Nanobody side chains at a cationic and aromatic site on a Thermotogae acylphosphatase

This site on acylphosphatase from Thermotogae poses a mixed chemical problem. A glycine-rich loop exposes backbone groups near an arginine, while the adjoining helix presents tyrosines, a histidine and aliphatic side chains. A binder has to cover the nonpolar surfaces and also compensate the polar groups for the water it displaces.

The target sequence is: MRTVRIRVYGRVQGVGFRYYTLHTARILGITGYVRNEYDGSVEIVGTGEDASIDEFIQKVDRGPIRANISKCLIEELPEQHFTDFEVRY

The starting nanobody, a VHH of 118 residues, is: EVKLVESGGGLVQPGGSLRLSCAASGFTGGIDYMGWYRQTPGKQRDLVADIMKDGNAAYGDSVKGRFTISRDNTKNTVYLQMNSLKPEDTAVYYCAAHSFSDGDYPYWGQGTQVTVSS

Co-folded model of the target and the binder:
């Protein structure tokens, strides 16, 4: 089990990124949250098994079809526990 | 104008089945994401199941194996087949539909009550 923060930059708000991420997290058994940041980026924190986290990062890096991702920053965090995956505002 | 109309709710005994439908109209493009959420008084809406345009479906843990989500893209309609219903499934069920080209927020239906009681 490990926890990552993913910060996604580009044209990534207004394109369904948060609900794309929610669906993807459910498929992969990832817990955590996704939210929009004031600077136009998207922050994701996810906890899951190593292989699931690796696939989650790949799917997030692709994003929904209308997103234009300029960079994707990944940070390992101390392990955190979440009961579910949620969209935060 | 976008409209989402839920139907199929009602009162059912434990172990019974219900099938919810939600018809979406007013979208000018394809609908990328459709889903069912549920809410009990005093709680936030919980994701029950969702389904992408390609048919890829995900489920909440408490409904896995009992509920099946499906969609008909020609009718812009999403369905929730609910089997082996339990009293804890009692809630208002909301349809959500999201065209990712329309922005950051899905459209929501008005909700349909599902009550599971003997």
């Amino acid at each position: 089990m490990r926890t990552v923060r993913i910060r996604v930059y580009g044209r990534v708000q207004g394109v369904g990124f948060r609900y794309y991420t929610l669906h993807t997290a459910r498929i992969l058994g990832i817990t955590g949250y996704v939210r929009n940041e004031y600077d136009g980026s998207v922050e994701i924190v996810g906890t899951g098994e190593d292989a699931s986290i690796d696939e989650f990062i790949q799917k997030v890096d692709r994003g929904p079809i209308r997103a234009n991702i300029s960079k994707c920053l990944i940070e390992e965090l101390p392990e955190q526990h979440f009961t579910d995956f949620e969209v935060r505002y | 104008e976008v409209k989402l109309v839920e139907s199929g709710g009602g009162l059912v005994q434990p172990g019974g089945s219900l099938r919810l439908s939600c018809a979406a109209s007013g979208f000018t493009g394809g609908i990328d994401y459709m889903g069912w959420y549920r809410q009990t008084p005093g709680k936030q809406r919980d994701l029950v199941a969702d389904i992408m345009k390609d048919g890829n479906a995900a489920y909440g843990d408490s409904v896995k194996g009992r509920f099946t989500i499906s969609r008909d893209n020609t009718k812009n309609t999403v369905y929730l087949q609910m089997n082996s219903l339990k009293p804890e499934d009692t809630a208002v069920y909301y349809c959500a539909a999201h065209s990712f080209s329309d922005g950051d927020y899905p459209y929501w239906g008005q909700g349909t009550q599902v009550t599971v009681s003997s």

All structures and binding effects here are computed, not measured. Numbering runs sequentially along each chain and does not follow an antibody scheme.

In the starting model, the binder's CDR3 reaches the target loop around G14 and the helix at R18, Y19 and Y20. Binder Y33 in CDR1 also meets target Y19. CDR2 and framework residue L47 lie further along the helix, over target L22, H23, R26 and I27. Each design is made from the best design so far, which is initially the starting nanobody.

The F100I variant is set against the starting design, and its predicted binding is far inferior. Binder F100, in CDR3, rests against target V15, G16, Y20 and P64, whereas the isoleucine variant has no reliable placement on the target. Isoleucine is also hydrophobic, so the loss suggests that the reach and flat shape of the ring matter.

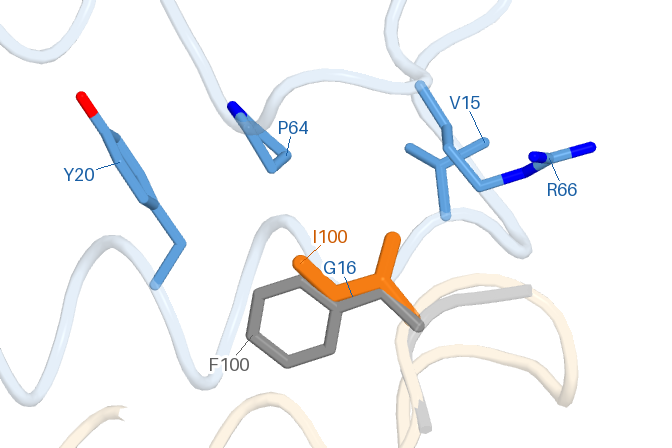
F100I is laid onto the earlier pose near target V15, G16, Y20 and P64, with the old side chain in gray, the new one in orange and target residues in blue. In every panel, a dashed line is a polar contact in that particular model; the text counts only contacts that most of the models share.

Our model suggests that M52T severely hinders recognition of the target. The CDR2 methionine lies against target H23, and with threonine the binding arrangement becomes uncertain. A short, branched side chain probably cannot reach the histidine ring as flexible methionine does.

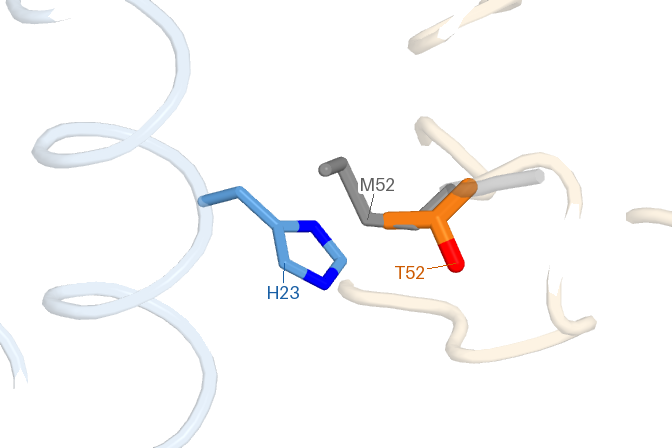
M52T is overlaid on the earlier pose beside target H23.

Flag on P106I: a large predicted affinity loss. Binder P106, in CDR3, sits against target Y19, and no dependable complex emerges with isoleucine. Proline restricts its own backbone and often fits well against aromatic rings, so the change may cost both loop shape and contact.

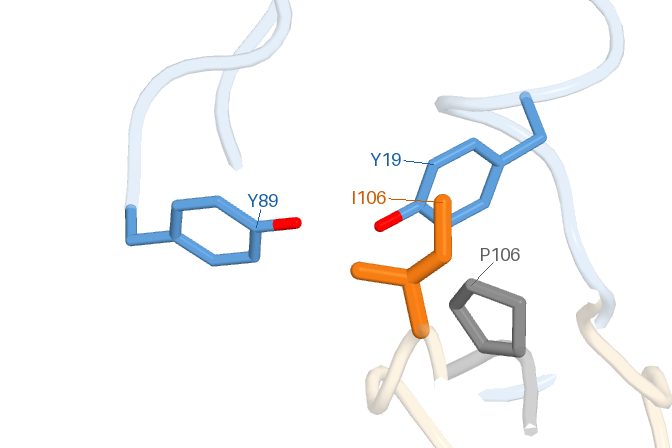
P106I is shown with target Y19 and Y89.

Relative to the best design so far, P106F probably binds much worse. Phenylalanine could in principle replace the proline contact by stacking on target Y19, but the model cannot place this variant with confidence. An aromatic ring apparently does not supply what proline does.

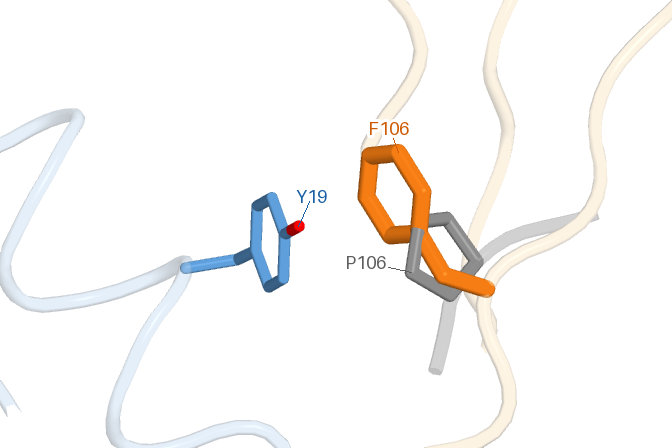
P106F is laid onto the earlier pose next to target Y19.

Swapping in D104Q is expected to leave the nanobody a far weaker binder. In CDR3, D104 touches target Q13 and G14 and hydrogen-bonds to the G14 backbone and to N36, while its own backbone bonds to target R18. The glutamine variant has no well-defined binding mode. It removes the charge and lengthens the side chain, and either could upset such a close polar network.

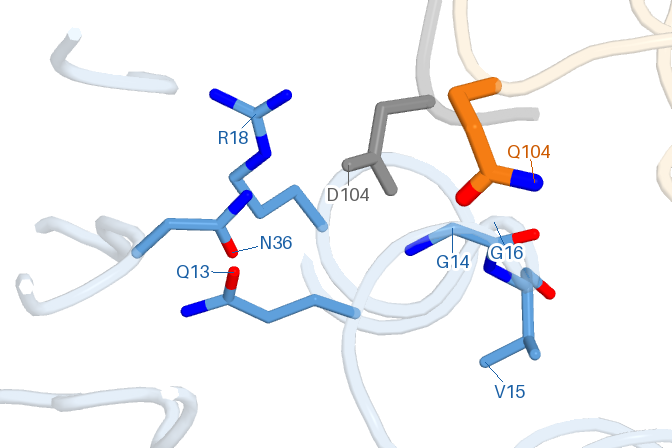
D104Q is overlaid on the earlier pose among target Q13, G14, R18 and N36.

When P106E is compared with the best design so far, its computed binding is much poorer. The proline that met target Y19 gives way to a flexible, charged side chain, and the model offers no trustworthy contacts for it. The uncharged replacements also lose, so the missing proline is a likelier explanation than charge alone.

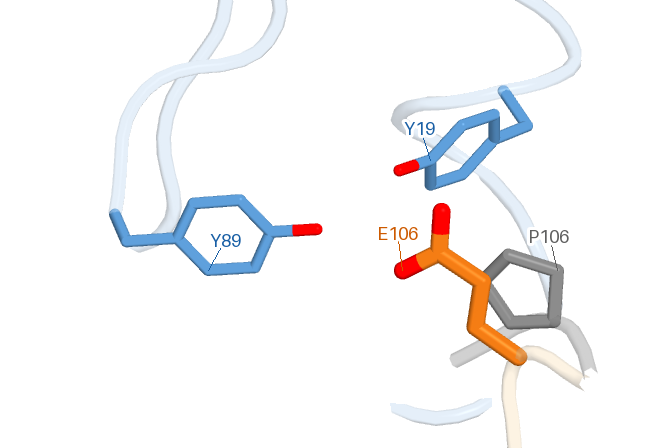
P106E is placed on the earlier pose with target Y19 and Y89.

The model suggests that S101Y greatly impairs recognition. Binder S101 lies against target R66, and although tyrosine can pair well with arginine, this variant's position on the target is unresolved. The ring may be too bulky for this part of CDR3, but the contacts do not establish that.

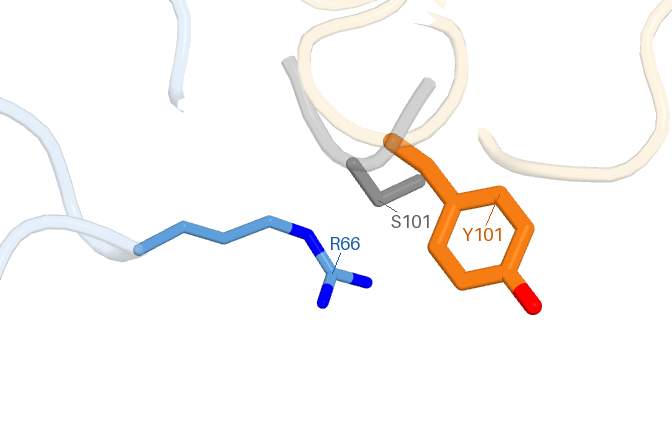
S101Y is shown beside target R66.

D104Y is flagged for a predicted loss of affinity. The aspartate's hydrogen bonds to target G14 and N36 have no identifiable replacements, because the complex is too uncertain to read. A large neutral ring is presumably a poor match for a spot that accommodates a small carboxylate.

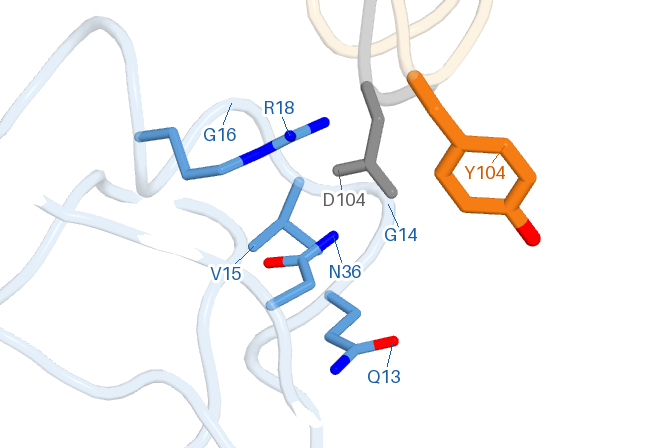
D104Y is laid onto the earlier pose among target Q13, G14, R18 and N36.

Compared with the best design so far, P106L probably binds far worse. Leucine offers nonpolar surface for target Y19, yet it gives no convincing complex. With aliphatic, aromatic and acidic replacements all losing heavily, the simplest inference is that this position depends on proline's compact ring and constrained backbone.

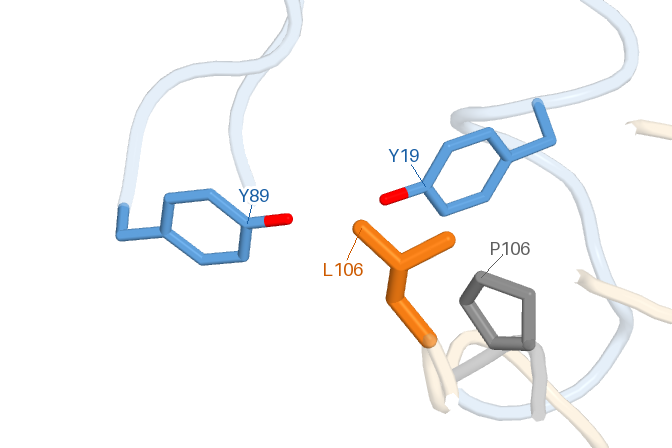
P106L is shown with target Y19 and Y89.

Putting in F100Y is predicted to make a much weaker binder. Only a hydroxyl is added to the ring that meets target V15, G16, Y20 and P64, but the model no longer settles on a placement. There may be no room for that group, or no partner to repay its loss of water. The starting nanobody remains the best design so far.

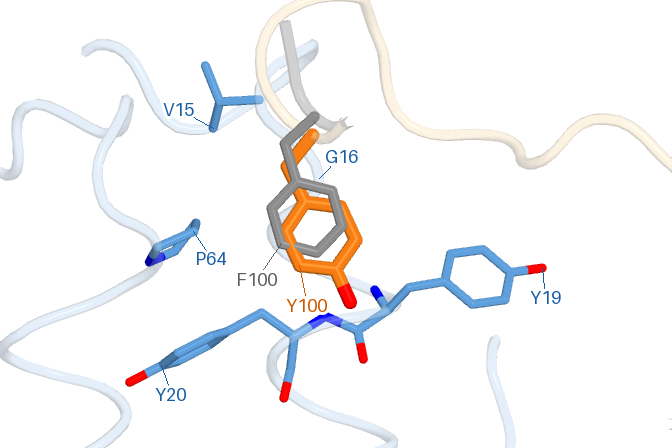
F100Y is overlaid on the earlier pose near target V15, G16, Y19, Y20 and P64.

The Y105E variant is set against the starting design, and its predicted binding is superior. The CDR3 tyrosine simply leans on target Y89. Glutamate keeps that contact, adds a hydrogen bond to Y89 and forms a salt bridge with target R18. The gain plausibly comes from giving the nearby positive charge a partner while still engaging the target tyrosine. Y105E is carried forward.

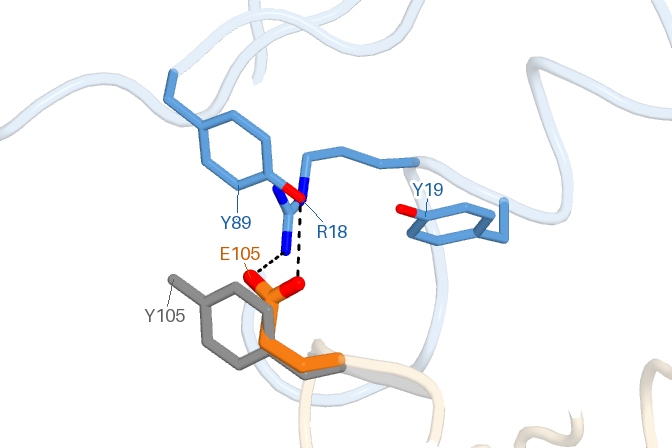
Y105E is shown with target R18, Y19 and Y89.

Our model suggests that H98M, added to the Y105E design, enhances recognition of the target. This CDR3 position touches target Y19 both before and after, so the contacts alone do not explain the gain. Methionine is more flexible and less polar than histidine, and it may fit the ring at a lower desolvation cost. The best design so far now carries H98M and Y105E.

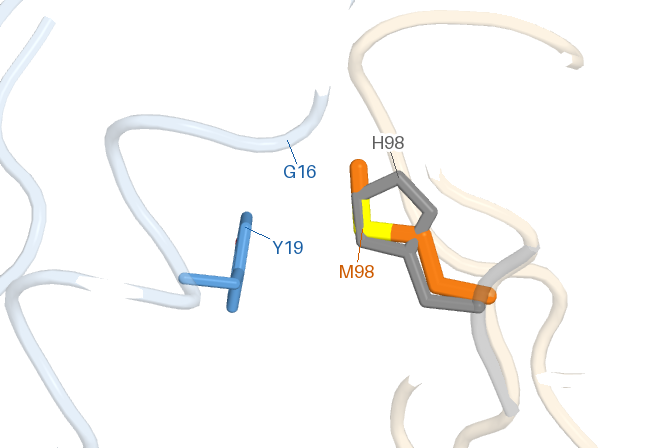
H98M is shown near target G16 and Y19.

Flag on D104N: a predicted drop in affinity. In the best design so far, D104 has a salt bridge to target R18 alongside its hydrogen bonds. Asparagine keeps the bond to the target G14 backbone and the one from its own backbone to R18, but loses the salt bridge, the bond to N36 and the packing against G14. The two side chains are nearly the same size, which points to the carboxylate itself as important. Binder D46 also comes close to the like-charged target D84, with unclear effect. Aspartate stays.

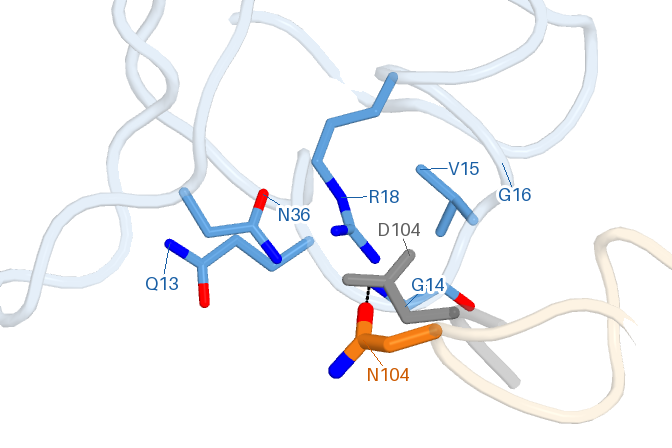
D104N is shown among target Q13, G14, R18 and N36.

Relative to the best design so far, N56W probably binds much worse. Binder N56, in CDR2, hydrogen-bonds through its backbone to target H23. Tryptophan retains that bond and adds contact with target H23 and I27, so no missing interaction accounts for the result. The bulky ring may crowd the helix, and the extra contact evidently does not make up for whatever it costs.

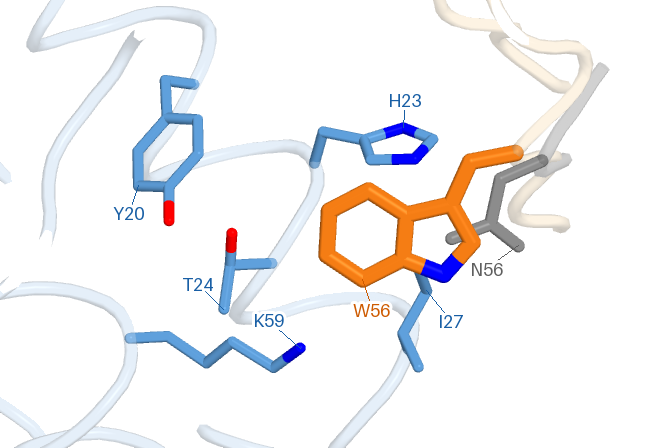
N56W is shown with target Y20, H23, T24, I27 and K59.

Swapping in N56S is expected to leave the nanobody a stronger binder. Serine preserves the backbone hydrogen bond to target H23 and also bonds to that histidine through its side chain. Its short reach seems to put a hydroxyl where the histidine can use it, without adding bulk. N56S joins H98M and Y105E in the best design so far.

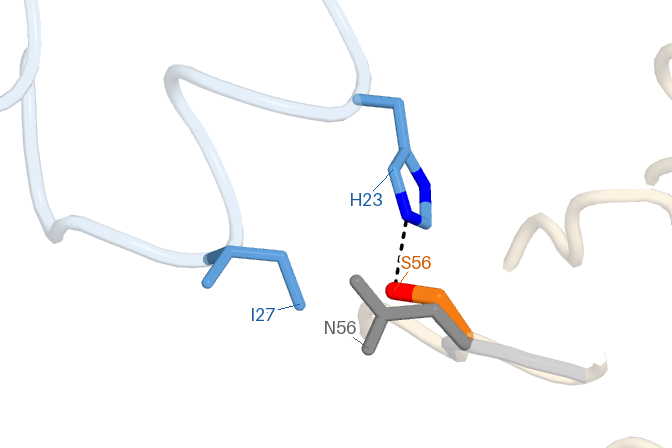
N56S is shown beside target H23 and I27.

The A58Q variant is compared with that design, and its modelled binding is inferior. Binder A58, in CDR2, sits against target R26 and I27. Glutamine keeps both contacts and reaches target H23 as well, but forms no hydrogen bond. The cost may come from pressing a polar amide against the helix without a partner. Alanine is kept.

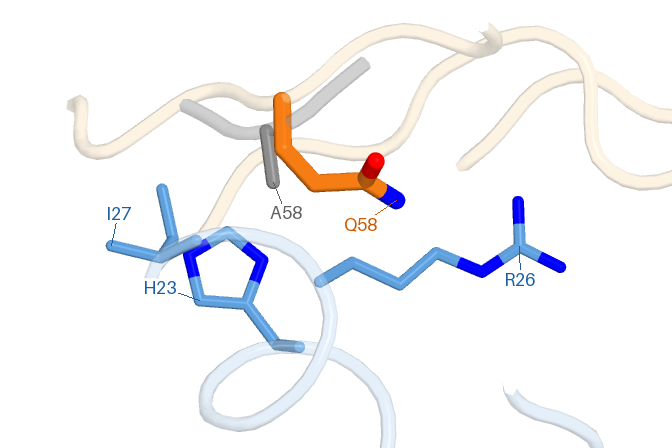
A58Q is shown with target H23, R26 and I27.

The model suggests that F100E strongly hinders recognition. The ring's contacts with target V15, G16, Y20 and P64 disappear, leaving a hydrogen bond from the glutamate's backbone to target R66 and no salt bridge. Neighboring binder S101 also loses its contact with R66. Together with F100I and F100Y, this suggests a patch suited to a plain nonpolar ring, even with an arginine close by.

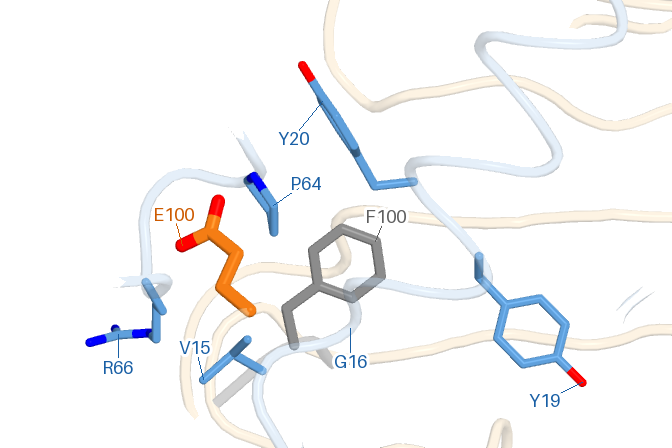
F100E is shown among target V15, G16, Y19, Y20, P64 and R66.

The best design overall carries N56S, H98M and Y105E. It is predicted to bind far better than the starting nanobody, and its interface is modelled with confidence.

Its sequence is: EVKLVESGGGLVQPGGSLRLSCAASGFTGGIDYMGWYRQTPGKQRDLVADIMKDGSAAYGDSVKGRFTISRDNTKNTVYLQMNSLKPEDTAVYYCAAMSFSDGDEPYWGQGTQVTVSS

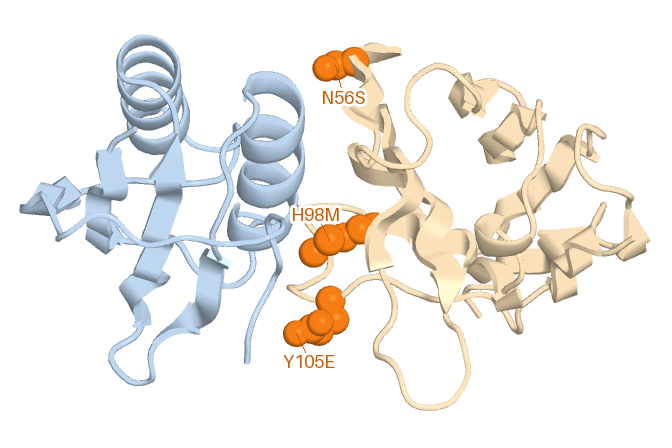
The whole final complex is shown with the target in pale blue, the binder in pale orange and the side chains changed by N56S, H98M and Y105E as orange spheres.

For this target, the predictions favor acidic CDR3 side chains around target R18. Binder position 104 does best as aspartate, which also bonds to the target G14 backbone and N36, while glutamate at 105 links target R18 and Y89. The adjacent surface favors nonpolar partners: phenylalanine at binder 100 against target V15, G16, Y20 and P64, and methionine at 98 and proline at 106 against target Y19. Serine at 101 is preferred to tyrosine beside target R66.

Along the helix, the predictions favor methionine at binder 52 and serine at 56 for target H23, with alanine at 58 against target R26 and I27. Binder Y33, L47 and D50 also make contacts, and binder D46 lies near target D84, but no changes at those positions are tested. The changes that the predictions advise against are replacing binder F100 or P106, removing the carboxylate at 104, shortening 52 to threonine, and adding bulk at 56, 58 or 101.